Biochemist: The target is PRTRC system protein C from Chloroflexota, or possibly one domain of it. The site is a stretch of β-strands with their adjoining loops, and the binder is a 116-residue nanobody, numbered sequentially along its chain.

The target sequence is MTEQNPNTQPRIFKIGTTTIVEDESMSGKSLNEIKLNLQRTYPEVTHANIRETTLEDGSICYHFISRPGRKG

The starting nanobody is EVKLVESGGGLVQPGGSLRLSCAASGSISGFIAIGWYRQTPGKQRDLVADIIGHHLKDYGDSVKGRFTISRDNTKNTVYLQMNSLKPEDTAVYYCYGQEYGSTPYWGQGTQVTVSS

Predicted structure:
């Protein structure tokens, strides 16, 4: 968890085309804790790469990027 | 059930502009996300732009600085202003809207073709 700055905004999580905005149940939880909770509903999160972007007002958006098919 | 209808697509020359509209059949004021994805054949839908929560605008890397998203809750409509269009912007553009705790609603899509 990084230090808060003066513009405290909810974190945003994008999983494929689904957007989840941090609510009170997520407040104070680490990114890893939130990822583990999201895996219950969105199994693709388990092995996704996470890309972090900053929105126009300073909010952090975590993009869960699924890799297409694995080849053995 | 909310229905989303896109309009404003078409053929445009490189460097040109288009404005897409997405009209919702019901209120969008409760949506946690509303905006636009685009898709070319054989690829996943990619984020173009959306508005998250009340006011947080998010843009795909390839469109930042060229596209602007806005919403009008009184008309239940979201807009995408597309400037400085490039051939790689050619795609089907889908409006989407998402309520808290749900999967997104999707429009039927509108074709945008950038070609000289």
């Amino acid at each position: 968890m990084t230090e808060q700055n003066p513009n405290t905004q909810p974190r945003i999580f994008k999983i494929g085309t689904t957007t989840i905005v941090e609510d009170e149940s997520m407040s104070g939880k680490s990114l890893n804790e939130i990822k583990l909770n999201l895996q219950r509903t969105y199994p693709e999160v388990t092995h996704a790469n996470i890309r972090e972007t900053t929105l126009e007002d300073g909010s952090i958006c975590y993009h869960f990027i699924s890799r297409p098919g694995r080849k053995g | 059930e909310v229905k989303l209808v896109e309009s404003g697509g078409g053929l445009v020359q490189p460097g040109g502009s288009l404005r897409l509209s997405c009209a919702a059949s019901g209120s969008i004021s409760g949506f946690i996300a509303i905006g636009w994805y685009r898709q070319t054949p054989g690829k996943q839908r990619d984020l173009v732009a959306d508005i998250i929560g009340h006011h947080l605008k998010d843009y795909g890397d390839s469109v930042k600085g060229r596209f602007t998203i806005s919403r009008d809750n009184t008309k239940n409509t979201v807009y995408l202003q597309m400037n400085s269009l490039k051939p790689e912007d050619t795609a089907v553009y889908y409006c989407y809207g998402q309520e808290y705790g749900s999967t997104p609603y999707w429009g039927q899509g509108t074709q945008v073709t950038v070609s000289s």

Structural biologist: All structures here are predictions, and every effect on binding is inferred from their interface scores, not measured. Each mutant is built on, and compared with, the best design so far, which we call the reference.

Biochemist: What does D58→L in the nanobody's CDR2 do?

Structural biologist: It ranks better and becomes the reference. The starting design has no reliable docking position, so there are no old contacts to compare. The leucine rests against target T53, L55 and H63, plausibly giving the loop a nonpolar foothold.

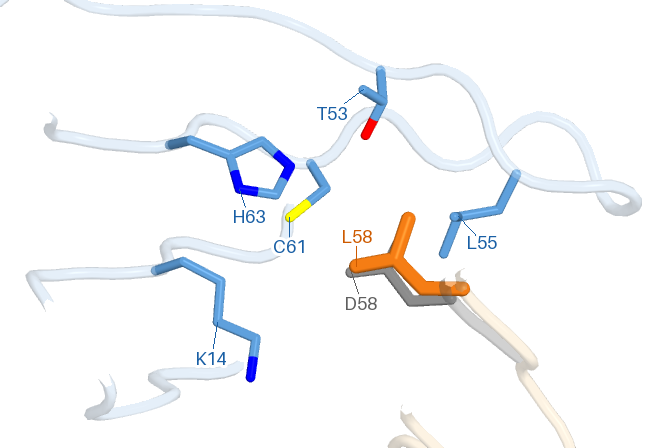
Binder D58→L near target T53, L55 and H63, with the old side chain gray, the new one orange and target residues blue. Only one of the repeated predictions is pictured each time, with dashes for its possible hydrogen bonds; the text counts only contacts that most of the models share.

Biochemist: And L56→G in the same loop?

Structural biologist: The modelled interface improves, so we keep it. The leucine lay against target L55 and D57, whereas glycine only grazes L55 and E56. But binder I52 now reaches target L55, and binder H55 gains contact with P10 and a backbone hydrogen bond to D57. Losing bulk may let the loop settle.

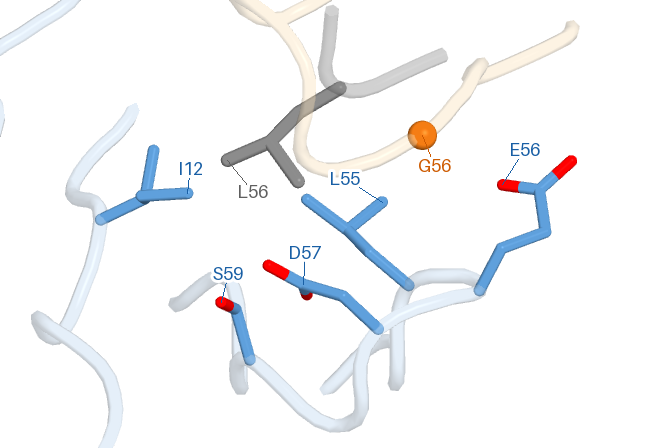
Binder L56→G with target I12, L55, E56, D57 and S59.

Biochemist: What about H55→V?

Structural biologist: It is inferior by the score and is dropped. Histidine fits against target P10, I12, L55, D57 and S59, hydrogen-bonds to D57 and S59, and pairs its backbone with those of E56 and D57. Valine, short and without polar side-chain atoms, merely brushes D57.

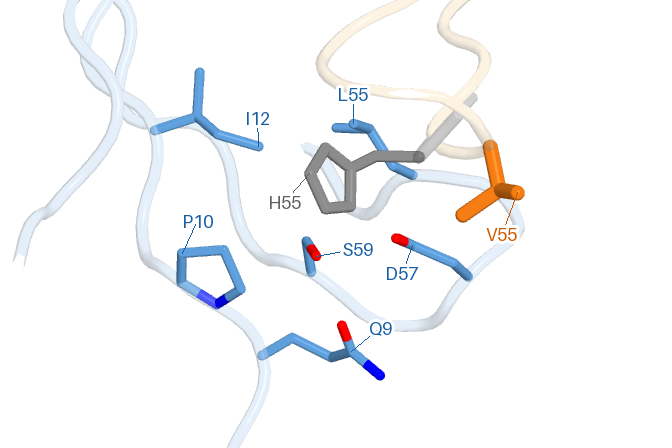
Binder H55→V among target P10, I12, L55, D57 and S59.

Biochemist: Suppose we reverse the first mutation, with L58→D?

Structural biologist: It ranks about the same, and leucine stays. Leucine touches target L55 and H63; aspartate keeps the L55 contact and hydrogen-bonds to T53 and H63, while binder Y37 loses its bond to K14. With G56 present, either chemistry seems acceptable.

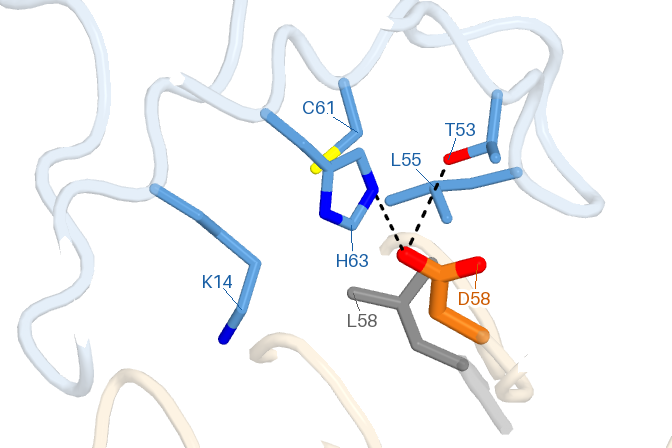
Binder L58→D near target K14, T53, L55 and H63.

Biochemist: How does K57→Y fare, also in CDR2?

Structural biologist: It is expected to hurt, so lysine remains. The ring leans on target E56, but this position's backbone hydrogen bond to E56 disappears. Binder H55 also loses its P10 contact and its bonds to D57, suggesting a disturbed loop.

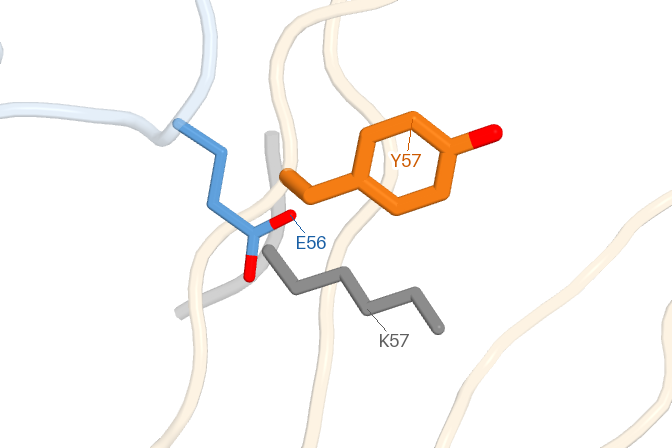
Binder K57→Y beside target E56.

Biochemist: In CDR3, what of Y100→H, G101→N and P104→Q together?

Structural biologist: That mutant is superior by the score, and all three carry forward. Position 100 gives up a hydrogen bond to target D23, and 101 has no lasting contact either way. Proline only skimmed target T17 and T18, whereas glutamine hydrogen-bonds to T17. Binder I52 also gains target T19. The new bond may contribute, but no mutation can be credited individually.

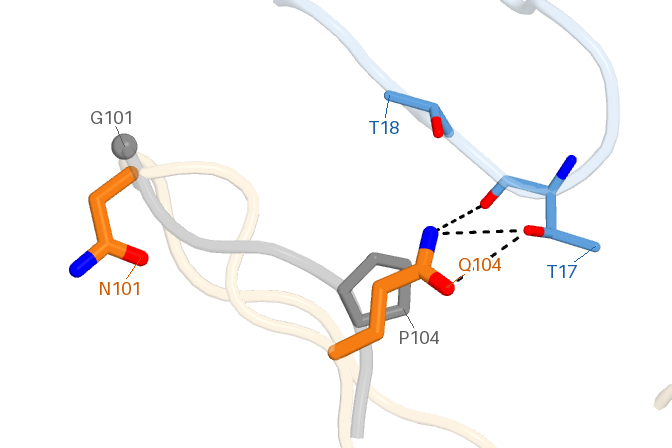
Binder P104→Q and G101→N with target T17 and T18.

Biochemist: And Q98→E, in that loop too?

Structural biologist: The ranking is essentially unchanged, so the reference stands. Glutamine already touches target T19 and bonds to its backbone. Glutamate adds contact with T18 and a bond to the T19 side chain. Losses may offset this: binder Y37 and L58 let go of target K14, and I52 of T19.

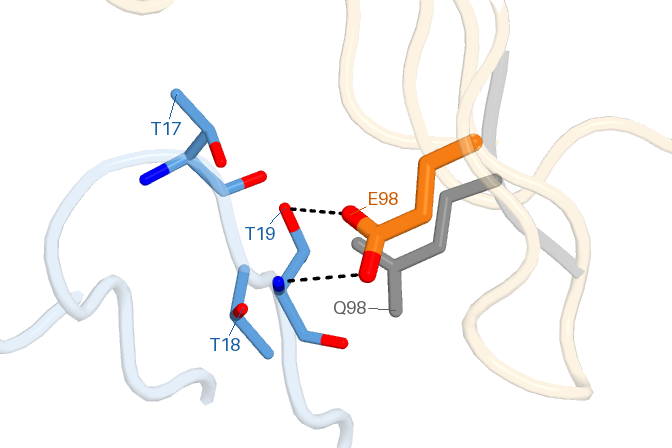
Binder Q98→E with target T17, T18 and T19.

Biochemist: What happens with H55→L?

Structural biologist: The modelled interface deteriorates, and histidine stays. Its network around target P10, I12 and residues 55 to 59 shrinks to a glancing contact with D57. Binder K57 also loses its bond to E56. A nonpolar side chain larger than valine apparently cannot replace the hydrogen-bonding ring either.

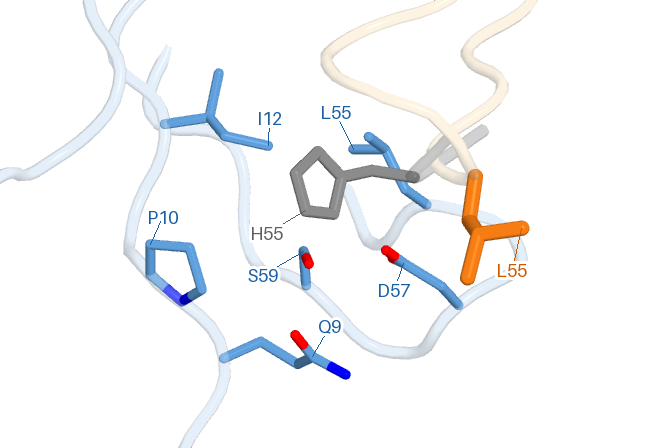
Binder H55→L among target P10, I12, L55, D57 and S59.

Biochemist: How about Y96→H, at the base of CDR3?

Structural biologist: It is expected to help, and it joins the reference. Tyrosine only grazed target T17 and T19, while histidine sits properly against T17. The smaller ring may fit more easily beside that loop.

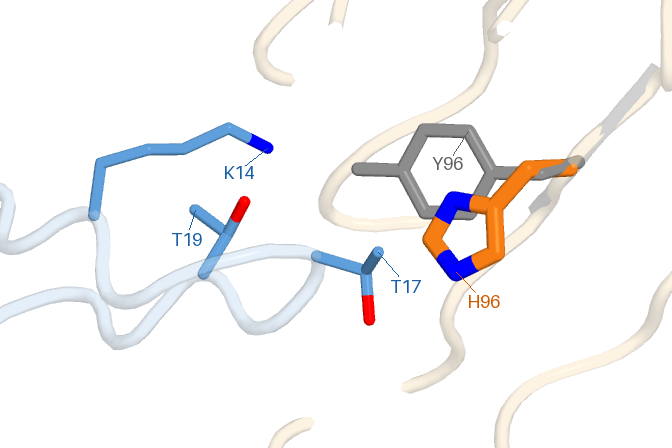
Binder Y96→H near target K14, T17 and T19.

Biochemist: What do H55→N and K57→G do as a pair?

Structural biologist: They rank far worse and are discarded. Asparagine lies against target L55 and D57 but keeps neither histidine's hydrogen bonds nor its P10 and I12 contacts. Glycine loses the backbone bond to E56. Both anchors go at once, so the blame cannot be divided.

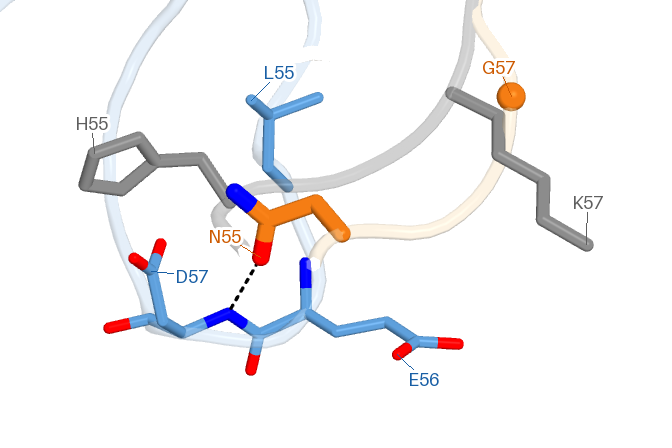
Binder H55→N and K57→G with target L55, E56 and D57, the old binder laid onto the new pose.

Biochemist: And Q98→E combined with S102→G in CDR3?

Structural biologist: This pair ranks better and is adopted. Glutamate again adds target T18 and the T19 side-chain bond, while position 102 has no persistent contact before or after. Binder Y37 gains a bond to the backbone of target G16, L47 meets H63, and Y59 bonds through its backbone to R51. Binder I52 loses T19, and L58 loses target L55 and H63. Q98→E alone was neutral, but before H96 arrived, so the gain could reflect glycine's flexibility, the new background or the combination.

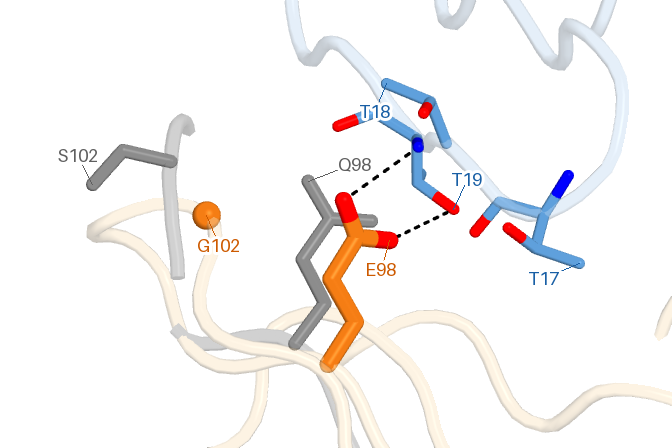
Binder Q98→E and S102→G with target T17, T18 and T19.

Biochemist: What about Y59→S in CDR2?

Structural biologist: It is about level by the score, and tyrosine is retained. The backbone bond to target R51 goes and serine makes no stable contact, so neither that bond nor the ring seems essential.

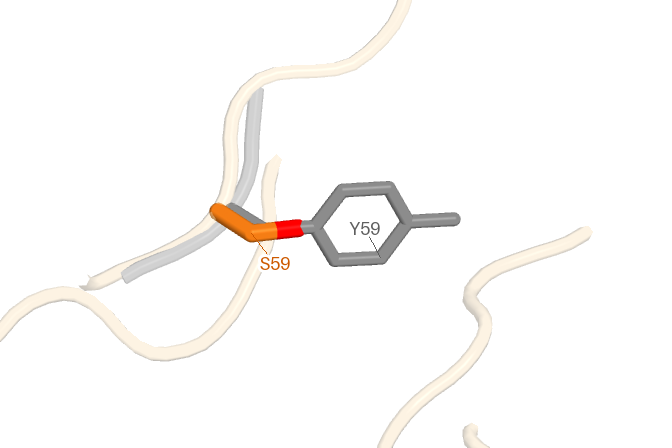
Binder Y59→S, with no target residue close enough to be drawn.

Biochemist: And D50→Q, at the start of CDR2?

Structural biologist: The modelled interface deteriorates, so aspartate stays. Its salt bridge with target K14 becomes a neutral hydrogen bond. Binder I52 and L58 pick up contacts, but L58 loses target T53, Y37 loses G16 and L47 loses H63. The charge pairing probably matters.

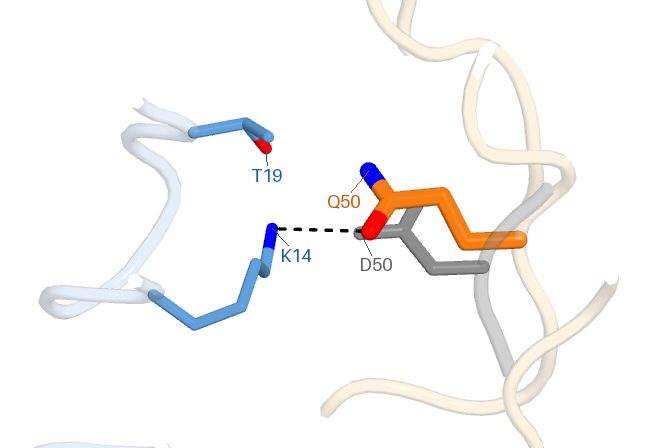
Binder D50→Q with target K14 and T19.

Biochemist: How does E98→S compare?

Structural biologist: It ranks worse and is set aside. Glutamate touches target T18 and bonds to both the backbone and side chain of T19, which serine scarcely reaches. Binder A33 and I52 gain contact with T19, but the links to target G16, H63 and R51 made by Y37, L47 and Y59 go. Side-chain length seems useful here.

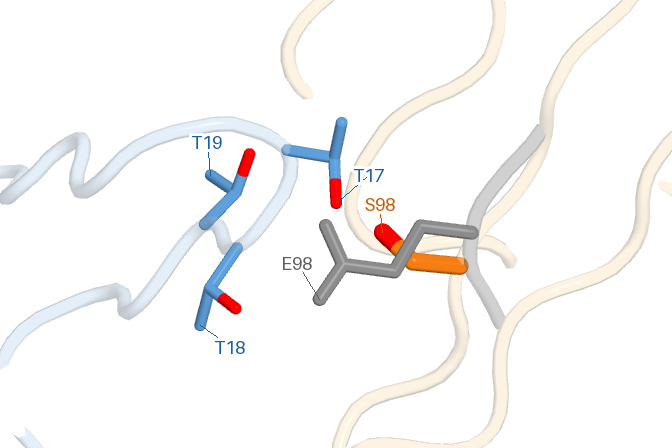
Binder E98→S with target T17, T18 and T19.

Biochemist: What of D50→S together with E98→D?

Structural biologist: The pair is expected to hurt and is not kept. Serine hardly meets target K14, so the salt bridge is gone. Aspartate preserves the charge at 98 but holds only the T19 backbone bond. Binder I32 also loses target V21. Either shortfall could be responsible.

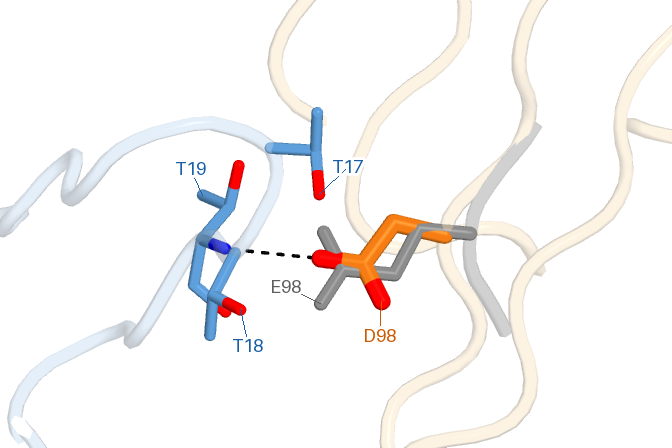
Binder E98→D with target T17, T18 and T19.

Biochemist: And K57→W?

Structural biologist: It is inferior by the score, leaving the reference as it is. Like tyrosine, tryptophan rests on target E56 without the backbone bond. A bulky ring may shift the main chain out of bonding position.

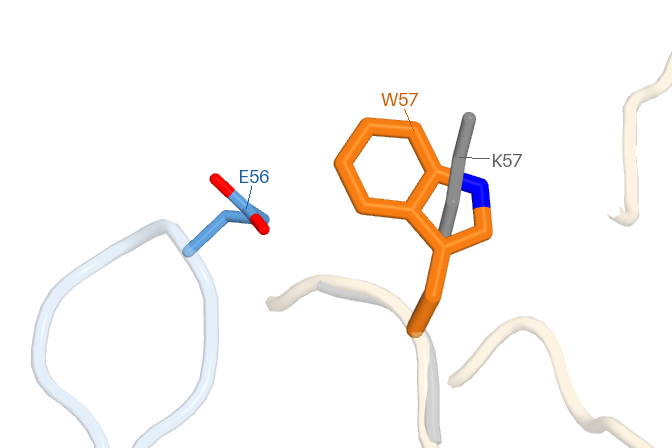
Binder K57→W beside target E56.

Biochemist: What about I52→V, G56→I and K57→H, all in CDR2?

Structural biologist: The modelled interface deteriorates sharply, and none is kept. Valine keeps target I12 but trades L55 for T19. Isoleucine at 56 presses on target I12 and L55, where glycine made little contact. Histidine loses the E56 bond, and binder H55 loses P10. Renewed bulk at 56 may crowd the loop, though this mutant cannot isolate that.

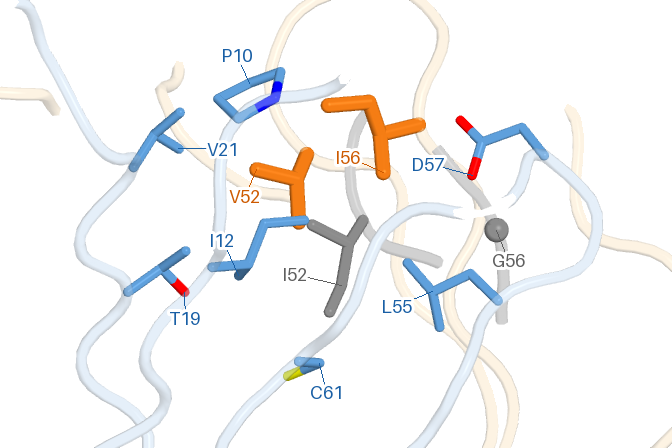
Binder I52→V and G56→I among target P10, I12, T19, L55 and D57.

Biochemist: How does L58→R do?

Structural biologist: It ranks far worse, so leucine stays. Leucine now lies against target K14, T53 and C61. Arginine hydrogen-bonds to H63 but brings its positive charge close to K14, and binder Y37 loses its bonds to K14 and G16. Repulsion is the likely cause, consistent with aspartate being tolerated earlier.

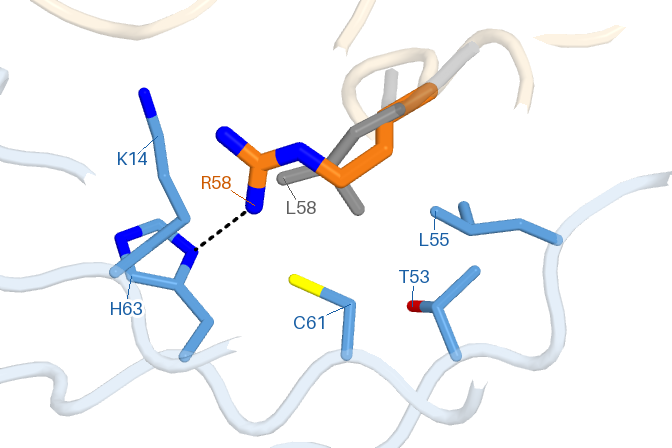
Binder L58→R near target K14, T53, L55, C61 and H63.

Biochemist: And H55→N with Y59→W?

Structural biologist: That mutant is far inferior by the score and is dropped. Asparagine only brushes target E56 and D57, and tryptophan loses the backbone bond to R51. Binder K57 also loses its E56 bond. Since serine at 59 was tolerated, I suspect the loss of histidine, but tryptophan's bulk may contribute.

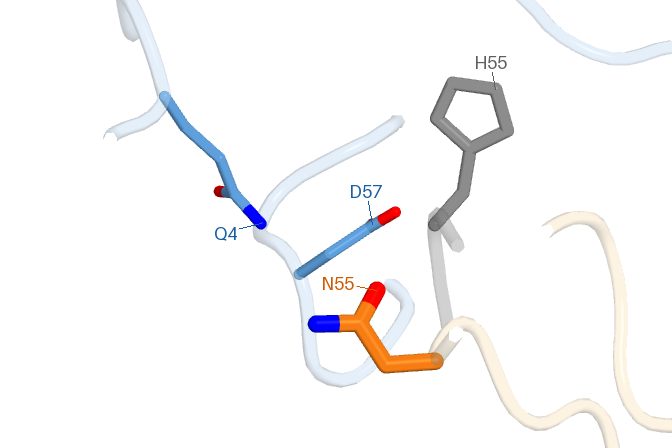
Binder H55→N with target Q4 and D57, the old binder laid onto the new pose.

Biochemist: Which design is best overall?

Structural biologist: The one carrying L56→G, D58→L, Y96→H, Q98→E, Y100→H, G101→N, S102→G and P104→Q. It ranks far better than the start, with a confidently predicted interface.

Its sequence is EVKLVESGGGLVQPGGSLRLSCAASGSISGFIAIGWYRQTPGKQRDLVADIIGHHGKLYGDSVKGRFTISRDNTKNTVYLQMNSLKPEDTAVYYCHGEEHNGTQYWGQGTQVTVSS

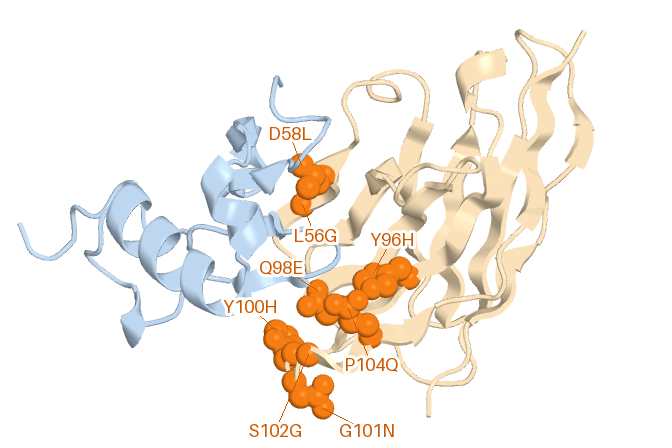
The whole final complex, target pale blue and binder pale orange, with side chains that differ from the start as orange spheres.

Biochemist: So what does this target want from a binder?

Structural biologist: In CDR2, the predictions favor histidine at 55, fitting against target P10 and I12 and hydrogen-bonding to D57 and S59, followed by glycine at 56 and lysine at 57. Target K14 is best met by an acid at binder 50, with Y37 bonding alongside and leucine at 58, although aspartate was tolerated there.

In CDR3, they favor polar side chains along target T17 to T19: histidine at 96, a long glutamate or glutamine at 98 and, less certainly, glutamine at 104. Binder I32 and I52 supply nonpolar contacts, and framework L47, D61 and W106 meet target H63, R51 and T17 respectively, though none is tested alone.

The predictions argue against replacing binder H55, adding bulk at 56, placing large aromatics at 57, shortening 98 to serine, neutralizing 50 or bringing a positive charge near target K14.